Substitutions in an antibody Fv against a CARD-containing speck-like protein

The target is apoptosis-associated speck-like protein containing a CARD, from Clupeoidei.

Target sequence (residues cited without a prefix): MAVNSLDLLFRTLDDLESEDLKRFRTYLFDSEGNMEGFEPIPKGKLEDSDATDVASKMKEAYGGEGSVKMTLTILRKMNLNNLADKLERDAAESGKREGETVTHSTHAHV

Starting Fv (heavy chain H: and light chain L:, each numbered sequentially): VH: EVQLVQSGAEVKKPGSSVKVSCKASGYTINKRYLHWVRQAPGQSLEWIGYIFSALGLADYNQKFKNRATLTVDNPTNTAYMELSSLRSEDTAFYYCVNYEKGLFYWGQGTLVTVSS VL: DIQLTQSPSTLSASVGDRVTITCRASESIDYNGGNTLTWFQQKPGKAPKLLMYAADKLQSGVPSRFSGSGSGTEFTLTISSLQPDDFATYYCQQLDSSLWSFGQGTKVEVK

Computed backbone of the complex, before any changes:
Amino acid sequence: MAVNSLDLLFRTLDDLESEDLKRFRTYLFDSEGNMEGFEPIPKGKLEDSDATDVASKMKEAYGGEGSVKMTLTILRKMNLNNLADKLERDAAESGKREGETVTHSTHAHV
Amino acid sequence: EVQLVQSGAEVKKPGSSVKVSCKASGYTINKRYLHWVRQAPGQSLEWIGYIFSALGLADYNQKFKNRATLTVDNPTNTAYMELSSLRSEDTAFYYCVNYEKGLFYWGQGTLVTVSS
Amino acid sequence: DIQLTQSPSTLSASVGDRVTITCRASESIDYNGGNTLTWFQQKPGKAPKLLMYAADKLQSGVPSRFSGSGSGTEFTLTISSLQPDDFATYYCQQLDSSLWSFGQGTKVEVK
């Protein structure tokens, strides 16, 4: 699950244009609008971070599922609803495939 | 600007292992997916697996899961693909492939020949 | 695992012909925000060359006689008027969830 969540997170962040990634990083260090009490990531840790760095730091700060939830919240606030819908759908499909695959496949193990 | 330079051709005996290197320039190899693909002479392309070292991610085609190992050496910006328990059917060109938002960068290929 | 099956395996054609190649996926590869169906051209002794991405988007520098279409499980590559440079093997590929799959290839050869 955590490995699949990090893959989904990165692919979502990598789809952001550079200006949108910059806006996304702003939401991560700004305490305003955080959902469910997720702590902001300090601005110094996010400065000039690319999608890979942001994904890694979010996983460290929020865990796999927390990172997906936080990303969905931020994308909605940024009015990037098509990306948010895609992430939400891909996360649901990943959970569905993992459940079915785990009963019949070894690659679904963490 | 992005370039992937692979190690030279190898001749191996059945049952041995091979380790193919892929040195990147123009980007930091551990920060992206790096895929490995092979193609036996006159045959179809076959995906081996990928590694994304910075995120601790790797996954393999089920066919290769027990024999392939993908690694990255960050200081040298070099990726490695090791294939063990070689058989004659493993004779192929092996490619590292960087994919970045619709852009594919292929290594030049490494011929691995497995014969007695 | 998503399996891709191309048809035909081999296609004989003449310069000027309209050529159509089909790629069928074992399950839908359409996801919200599009799909990752990709087409490559390969000539002997060379690495594959990207032609189309996202099923119907033409890669920069590729002639407009190439076009792609399809969704769900069925996709096509069309060459509207075959040129001498187009005799090659064509592969479809899917990039969904970072696990790649390739079709077995379609060889387009001189009639």

All structures and binding outcomes here are computed predictions, not measurements.

1. Following L:Tyr31 to Thr, L:Asp96 to Tyr and L:Ser98 to Thr, this mutant is predicted to bind less tightly than the start. Originally, L:Tyr31 and L:Asp96 hold target Arg97 by a hydrogen bond and a salt bridge, while L:Ser98 hydrogen-bonds to Asp7 and Arg11. The mutant cannot be placed reliably on the target, possibly because both partners of Arg97 go at once. The start remains the parent sequence, the best design so far, from which the next mutant is made.

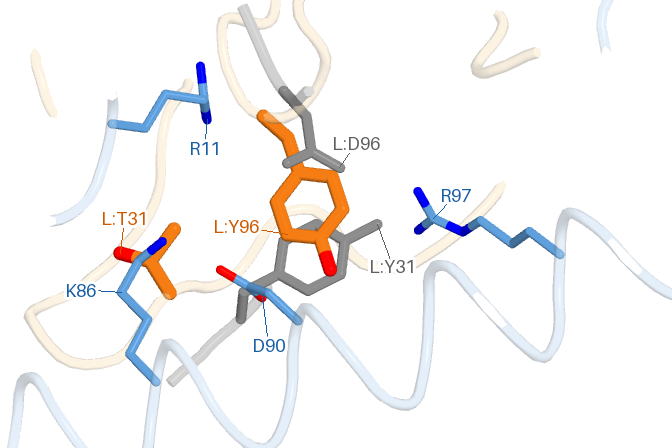
L:Tyr31 to Thr and L:Asp96 to Tyr near target Arg11 and Arg97, with old side chains gray, new ones orange and target residues blue. Only one of the repeated predictions is pictured each time, with dashes for its possible hydrogen bonds; only those that persist from model to model count as bonds in the text.

2. H:Gly102 to Arg and L:Asp96 to Lys: a better predicted binder. The salt bridge from L:Asp96 to Arg97 disappears and the pose shifts, so that L:Lys96 and L:Leu95 make backbone hydrogen bonds with Arg11. L:Tyr31 moves from Arg97 to Lys86, and H:Lys101 loses its bond to the Asp14 backbone. H:Arg102 finds no lasting partner, which suggests, without proving, that the charge reversal drives the change. Both substitutions enter the parent sequence.

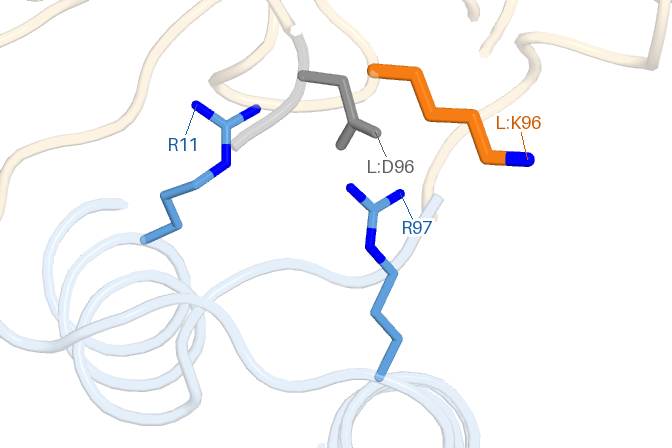
L:Asp96 to Lys, with target Arg11 and Arg97.

3. Changing H:Tyr50 to Thr and L:Ser98 to Glu is expected to make a far looser binder than the parent sequence. H:Tyr50 only grazes Asp7, whereas L:Ser98 hydrogen-bonds to it. No dependable pose emerges for the mutant. Glutamate would bring a negative charge beside Asp7, a plausible source of repulsion, although the lost ring may also matter.

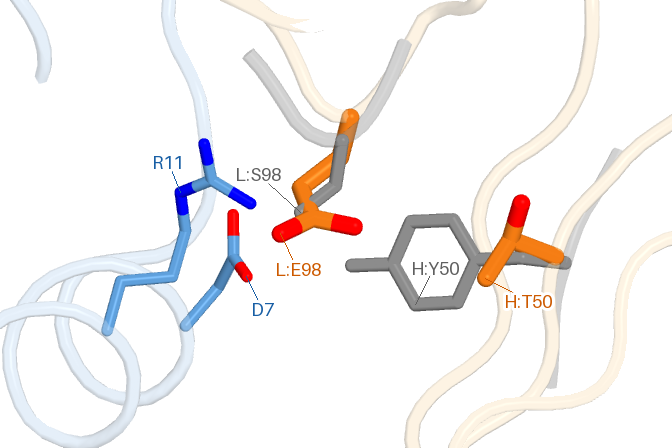
L:Ser98 to Glu and H:Tyr50 to Thr, with target Asp7 and Arg11.

4. Following H:Tyr33 to Asn, H:Leu57 to Ile and L:Leu99 to Phe, predicted binding is much weaker. In the parent sequence, H:Tyr33 hydrogen-bonds to Asp7 and rests against Phe10, H:Leu57 covers Asn4, Leu6 and Asp7, and L:Leu99 meets Met1 and Val3. The mutant's placement is uncertain. Asparagine probably lacks the reach and surface to do both jobs of tyrosine, but the other changes of shape could share the blame.

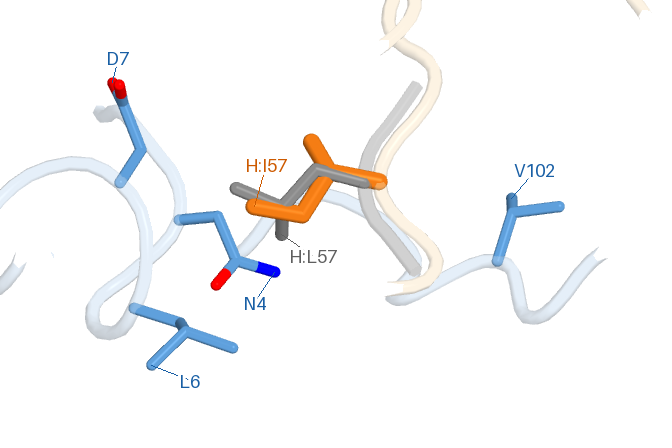
H:Leu57 to Ile, with target Asn4, Leu6 and Asp7.

5. H:Lys31 to Gly, H:Phe52 to Tyr and L:Ser98 to Asp: a far worse binder in the prediction. With no trustworthy pose, we reason from the old contacts. Glycine cannot keep the salt bridges from H:Lys31 to Asp50 and Asp53. Tyrosine adds a polar hydroxyl where H:Phe52 lies against Phe10 and Thr52, and aspartate again puts an acid beside Asp7. Any of these could be costly.

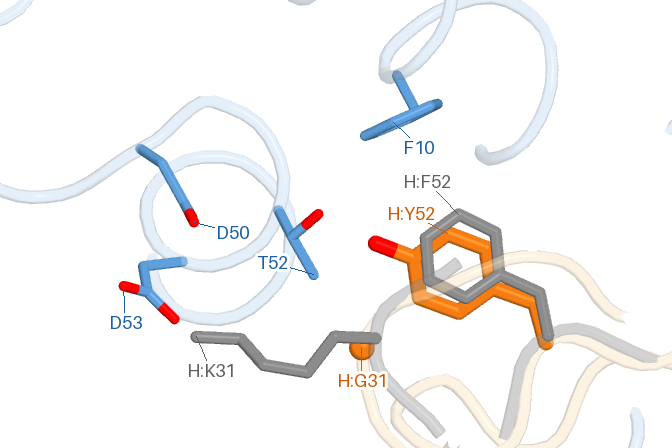
H:Phe52 to Tyr and H:Lys31 to Gly, with target Phe10, Asp50, Thr52 and Asp53.

6. Changing H:Ala54 to Leu and H:Ala58 to Ile is predicted to make a tighter binder. H:Ala54 scarcely reaches Thr52 and Ser56, but in a shifted pose the longer leucine packs against the helix at Ser56. H:Ile58 merely trades a glancing contact with His104 for one with Val3. Added packing by leucine is the likelier explanation, and both substitutions are carried forward.

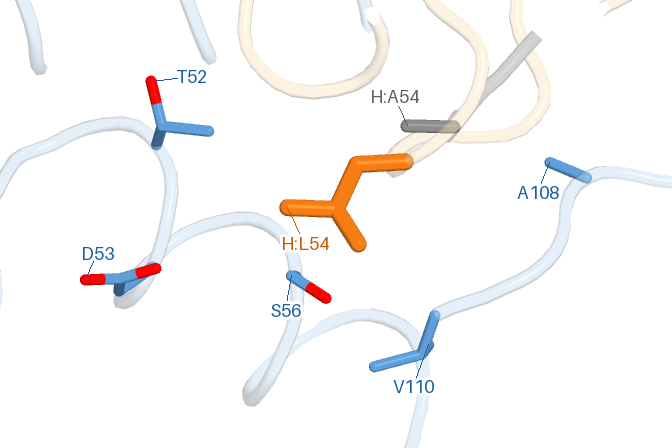
H:Ala54 to Leu, with target Thr52, Asp53 and Ser56.

7. Following H:Arg32 to His, H:Glu100 to Gln and L:Gln59 to His, the mutant is expected to bind more tightly. H:Arg32, paired with Asp14 in the starting design, by now only brushes Thr52. The other two positions have no stable target contact beforehand, and none of the three has one afterward. The contacts do not explain the gain. All three substitutions join the parent sequence.

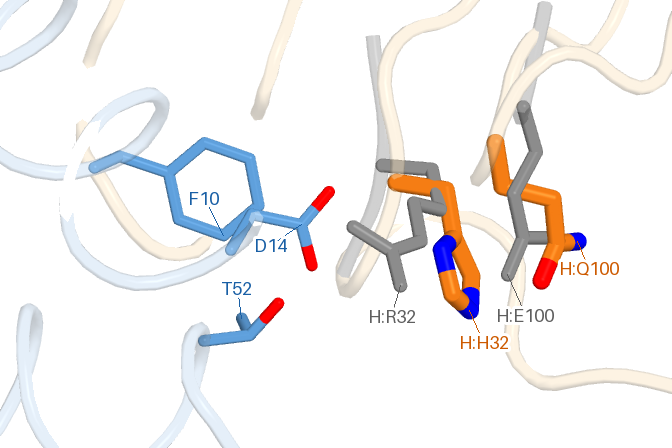
H:Arg32 to His and H:Glu100 to Gln, with target Phe10, Asp14 and Thr52.

8. H:Leu54 to Tyr and H:Gly56 to Trp: a much worse predicted binder. Tyrosine keeps the packing against Ser56, extends it to Thr52 and hydrogen-bonds to Asp53, while tryptophan, like the glycine before it, hardly meets the target. H:Leu55 gains packing against Thr52 but loses its backbone hydrogen bond with Lys59, and H:Lys31 loses its own with Thr52. The bulky rings may unsettle the loop, so new contacts alone are a poor guide.

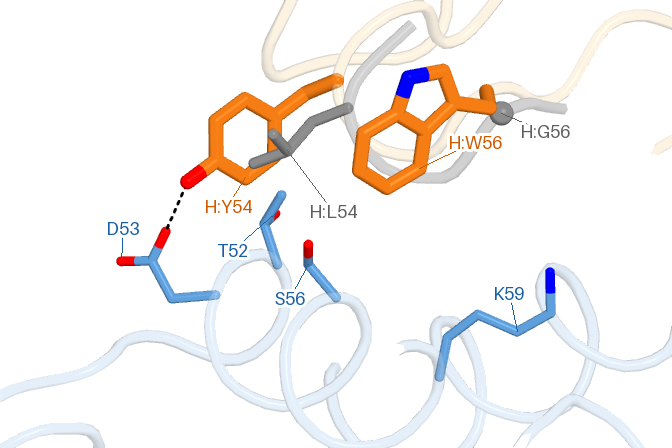
H:Leu54 to Tyr and H:Gly56 to Trp, with target Thr52, Asp53, Ser56 and Lys59.

9. Changing L:Asn32 to Gly and L:Ser97 to Asn gives a looser binder, as modelled. L:Asn32 hydrogen-bonds to Asp15 and lies against Leu83 and Lys86; glycine instead makes a backbone bond with Asp90. Position L:97 stays marginal. As the pose shifts, L:Tyr31 gains a bond to Arg11 and packing against Asp90, but L:Leu95 and L:Lys96 lose their backbone bonds with Arg11. The exchange appears unfavorable.

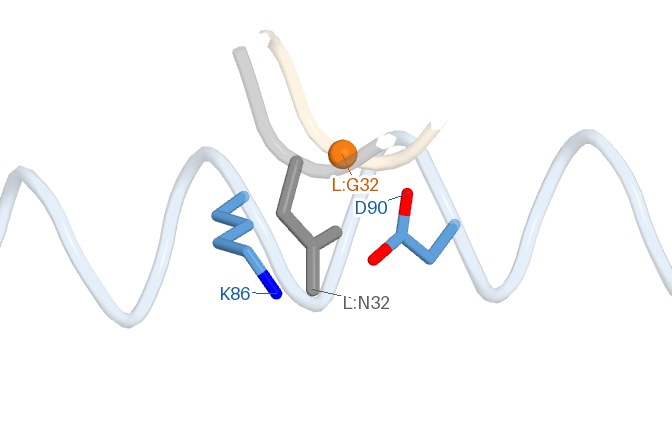
L:Asn32 to Gly, with target Lys86 and Asp90.

10. Following L:Tyr31 to Lys, L:Ser97 to Met and L:Ser98 to Met, the mutant is predicted to bind far less tightly. It finds no convincing pose. Lysine replaces a ring resting on Arg11 with a charge that may repel it, and methionine cannot reproduce the hydroxyl bond from L:Ser98 to Asp7. L:Ser97 has little contact to lose.

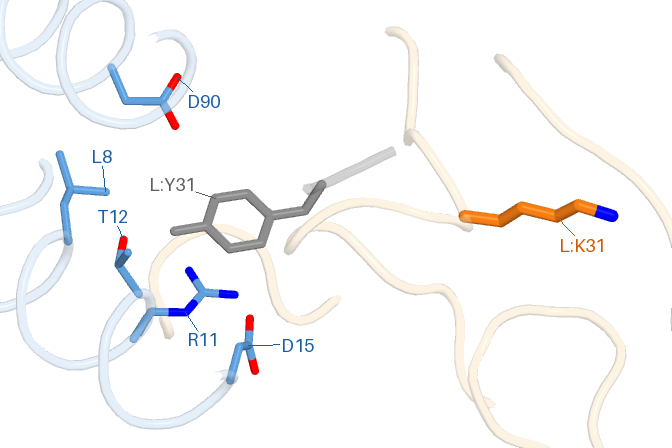
L:Tyr31 to Lys, with target Leu8, Arg11, Thr12 and Asp15.

11. H:Lys101 to Asn and L:Ser98 to Arg: a far worse binder by computation. In the current parent sequence, H:Lys101 holds Asp14 through a salt bridge and a bond to its backbone. Asparagine is shorter and uncharged. Arginine might seem to suit Asp7, but could be too large for the serine's place. The mutant's pose is too uncertain to separate these explanations.

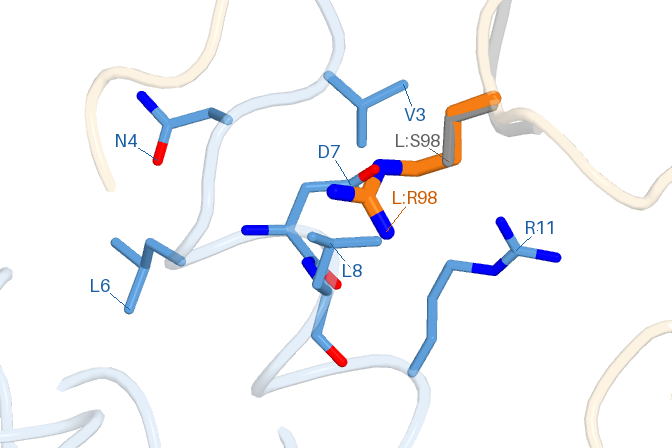
L:Ser98 to Arg, with target Asn4, Asp7, Leu8 and Arg11.

12. Changing H:Lys31 to Arg and H:Leu54 to Ala is expected to loosen binding. Arginine preserves the salt bridges to Asp50 and Asp53 and the contacts with Thr52, whereas alanine gives up the packing against Ser56. Elsewhere, L:Tyr31 moves from Arg11 to Asp15, and L:Asn32 releases Asp15 and Lys86. The result fits a useful role for leucine, though a cost from arginine is not excluded.

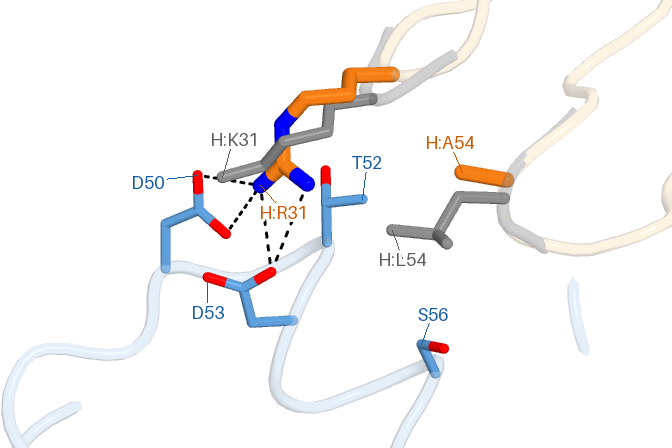
H:Lys31 to Arg and H:Leu54 to Ala, with target Asp50, Thr52, Asp53 and Ser56.

13. Following H:Leu54 to Ala and L:Lys96 to Asp, predicted binding is much weaker. Both restore starting residues. Packing against Ser56 fades, the pose shifts, and L:Asp96 pairs with Arg97 again. Arg11 regains a bond from L:Ser98 but loses the L:Tyr31 ring and the backbone bonds with L:95 and L:96, while L:Asn32 releases Asp15. The drop exceeds that of mutant 12, which shares the alanine, suggesting that lysine suits L:96 better than aspartate.

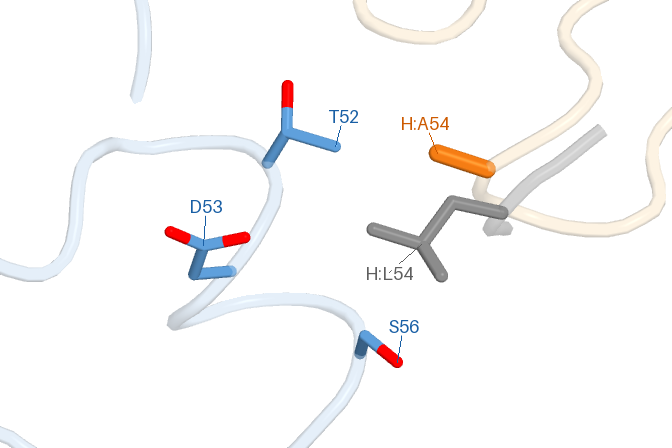
H:Leu54 to Ala, with target Thr52, Asp53 and Ser56.

14. H:Tyr33 to Val, H:Tyr50 to Ser and H:Leu57 to Val: a far worse predicted binder. All three side chains sit near Asp7, H:Tyr50 only peripherally, and all three shrink. No reliable pose results. Valine cannot supply the hydroxyl bond of H:Tyr33, and packing from Asn4 to Phe10 probably thins, echoing mutant 4.

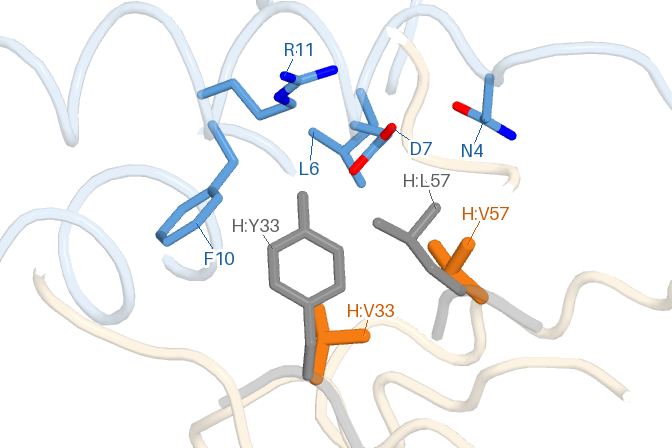
H:Leu57 to Val and H:Tyr33 to Val, with target Asn4, Leu6, Asp7 and Phe10.

15. Changing H:Lys31 to Trp, H:Leu55 to Trp and H:Leu57 to Tyr is predicted to make a far looser binder. The charge facing Asp50 and Asp53 is removed. Large rings also replace H:Leu55, which fits against Phe10, Ala55 and Ser56, and H:Leu57, beside Leu6. Crowding may compound the lost salt bridges, but the mutant cannot be positioned with confidence.

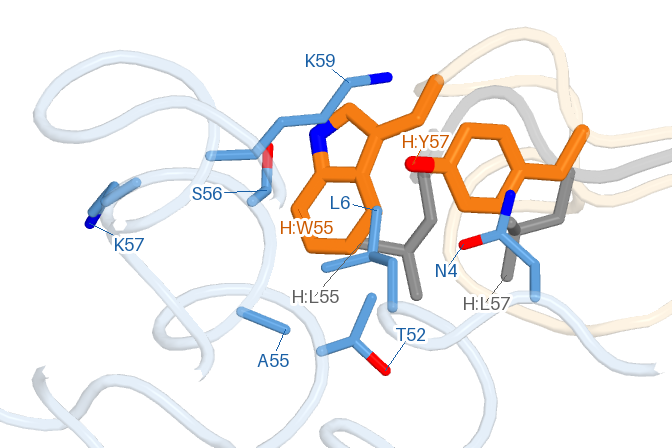
H:Leu55 to Trp and H:Leu57 to Tyr, with target Asn4, Leu6, Ala55, Ser56 and Lys59.

The best design overall is mutant 7: VH: EVQLVQSGAEVKKPGSSVKVSCKASGYTINKHYLHWVRQAPGQSLEWIGYIFSLLGLIDYNQKFKNRATLTVDNPTNTAYMELSSLRSEDTAFYYCVNYQKRLFYWGQGTLVTVSS VL: DIQLTQSPSTLSASVGDRVTITCRASESIDYNGGNTLTWFQQKPGKAPKLLMYAADKLHSGVPSRFSGSGSGTEFTLTISSLQPDDFATYYCQQLKSSLWSFGQGTKVEVK

It carries H:Arg32 to His, H:Ala54 to Leu, H:Ala58 to Ile, H:Glu100 to Gln, H:Gly102 to Arg, L:Gln59 to His and L:Asp96 to Lys. It is predicted to bind far better than the start, with moderate confidence in the modelled interface.

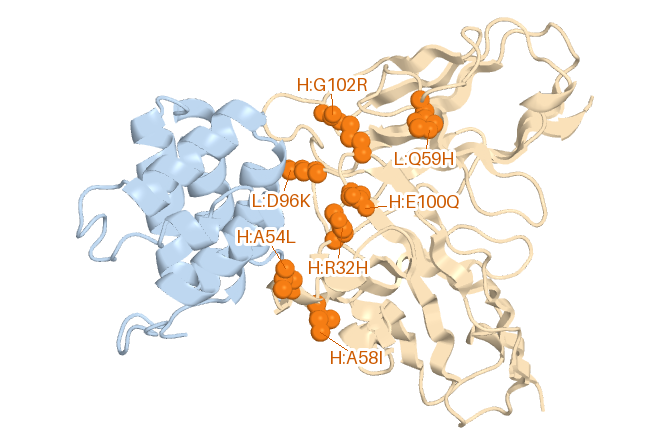
The final complex, with the target pale blue, the binder pale orange and side chains that differ from the start as orange spheres.

What does this target want from a binder? The predictions favor positive side chains opposite its aspartates, at H:31 for Asp50 and Asp53 and at H:101 for Asp14. Around Phe10 they favor the aromatic H:Tyr33 and H:Phe52, with leucines at H:54, H:55 and H:57 covering the surface from Ser56 to Leu6. Asp7 takes hydrogen bonds from H:Tyr33 and the small L:Ser98. The favored light chain pose engages Arg11 through the L:Tyr31 ring and backbone bonds with L:Leu95 and L:Lys96, while the polar L:Asn32 meets Asp15.

The predictions disfavor aspartate at L:96, larger replacements for L:Ser98, added bulky rings from H:54 to H:57, smaller residues at H:33, and loss of charge at H:31 or H:101. Because every mutant combines substitutions, each of these preferences is an inference from grouped changes.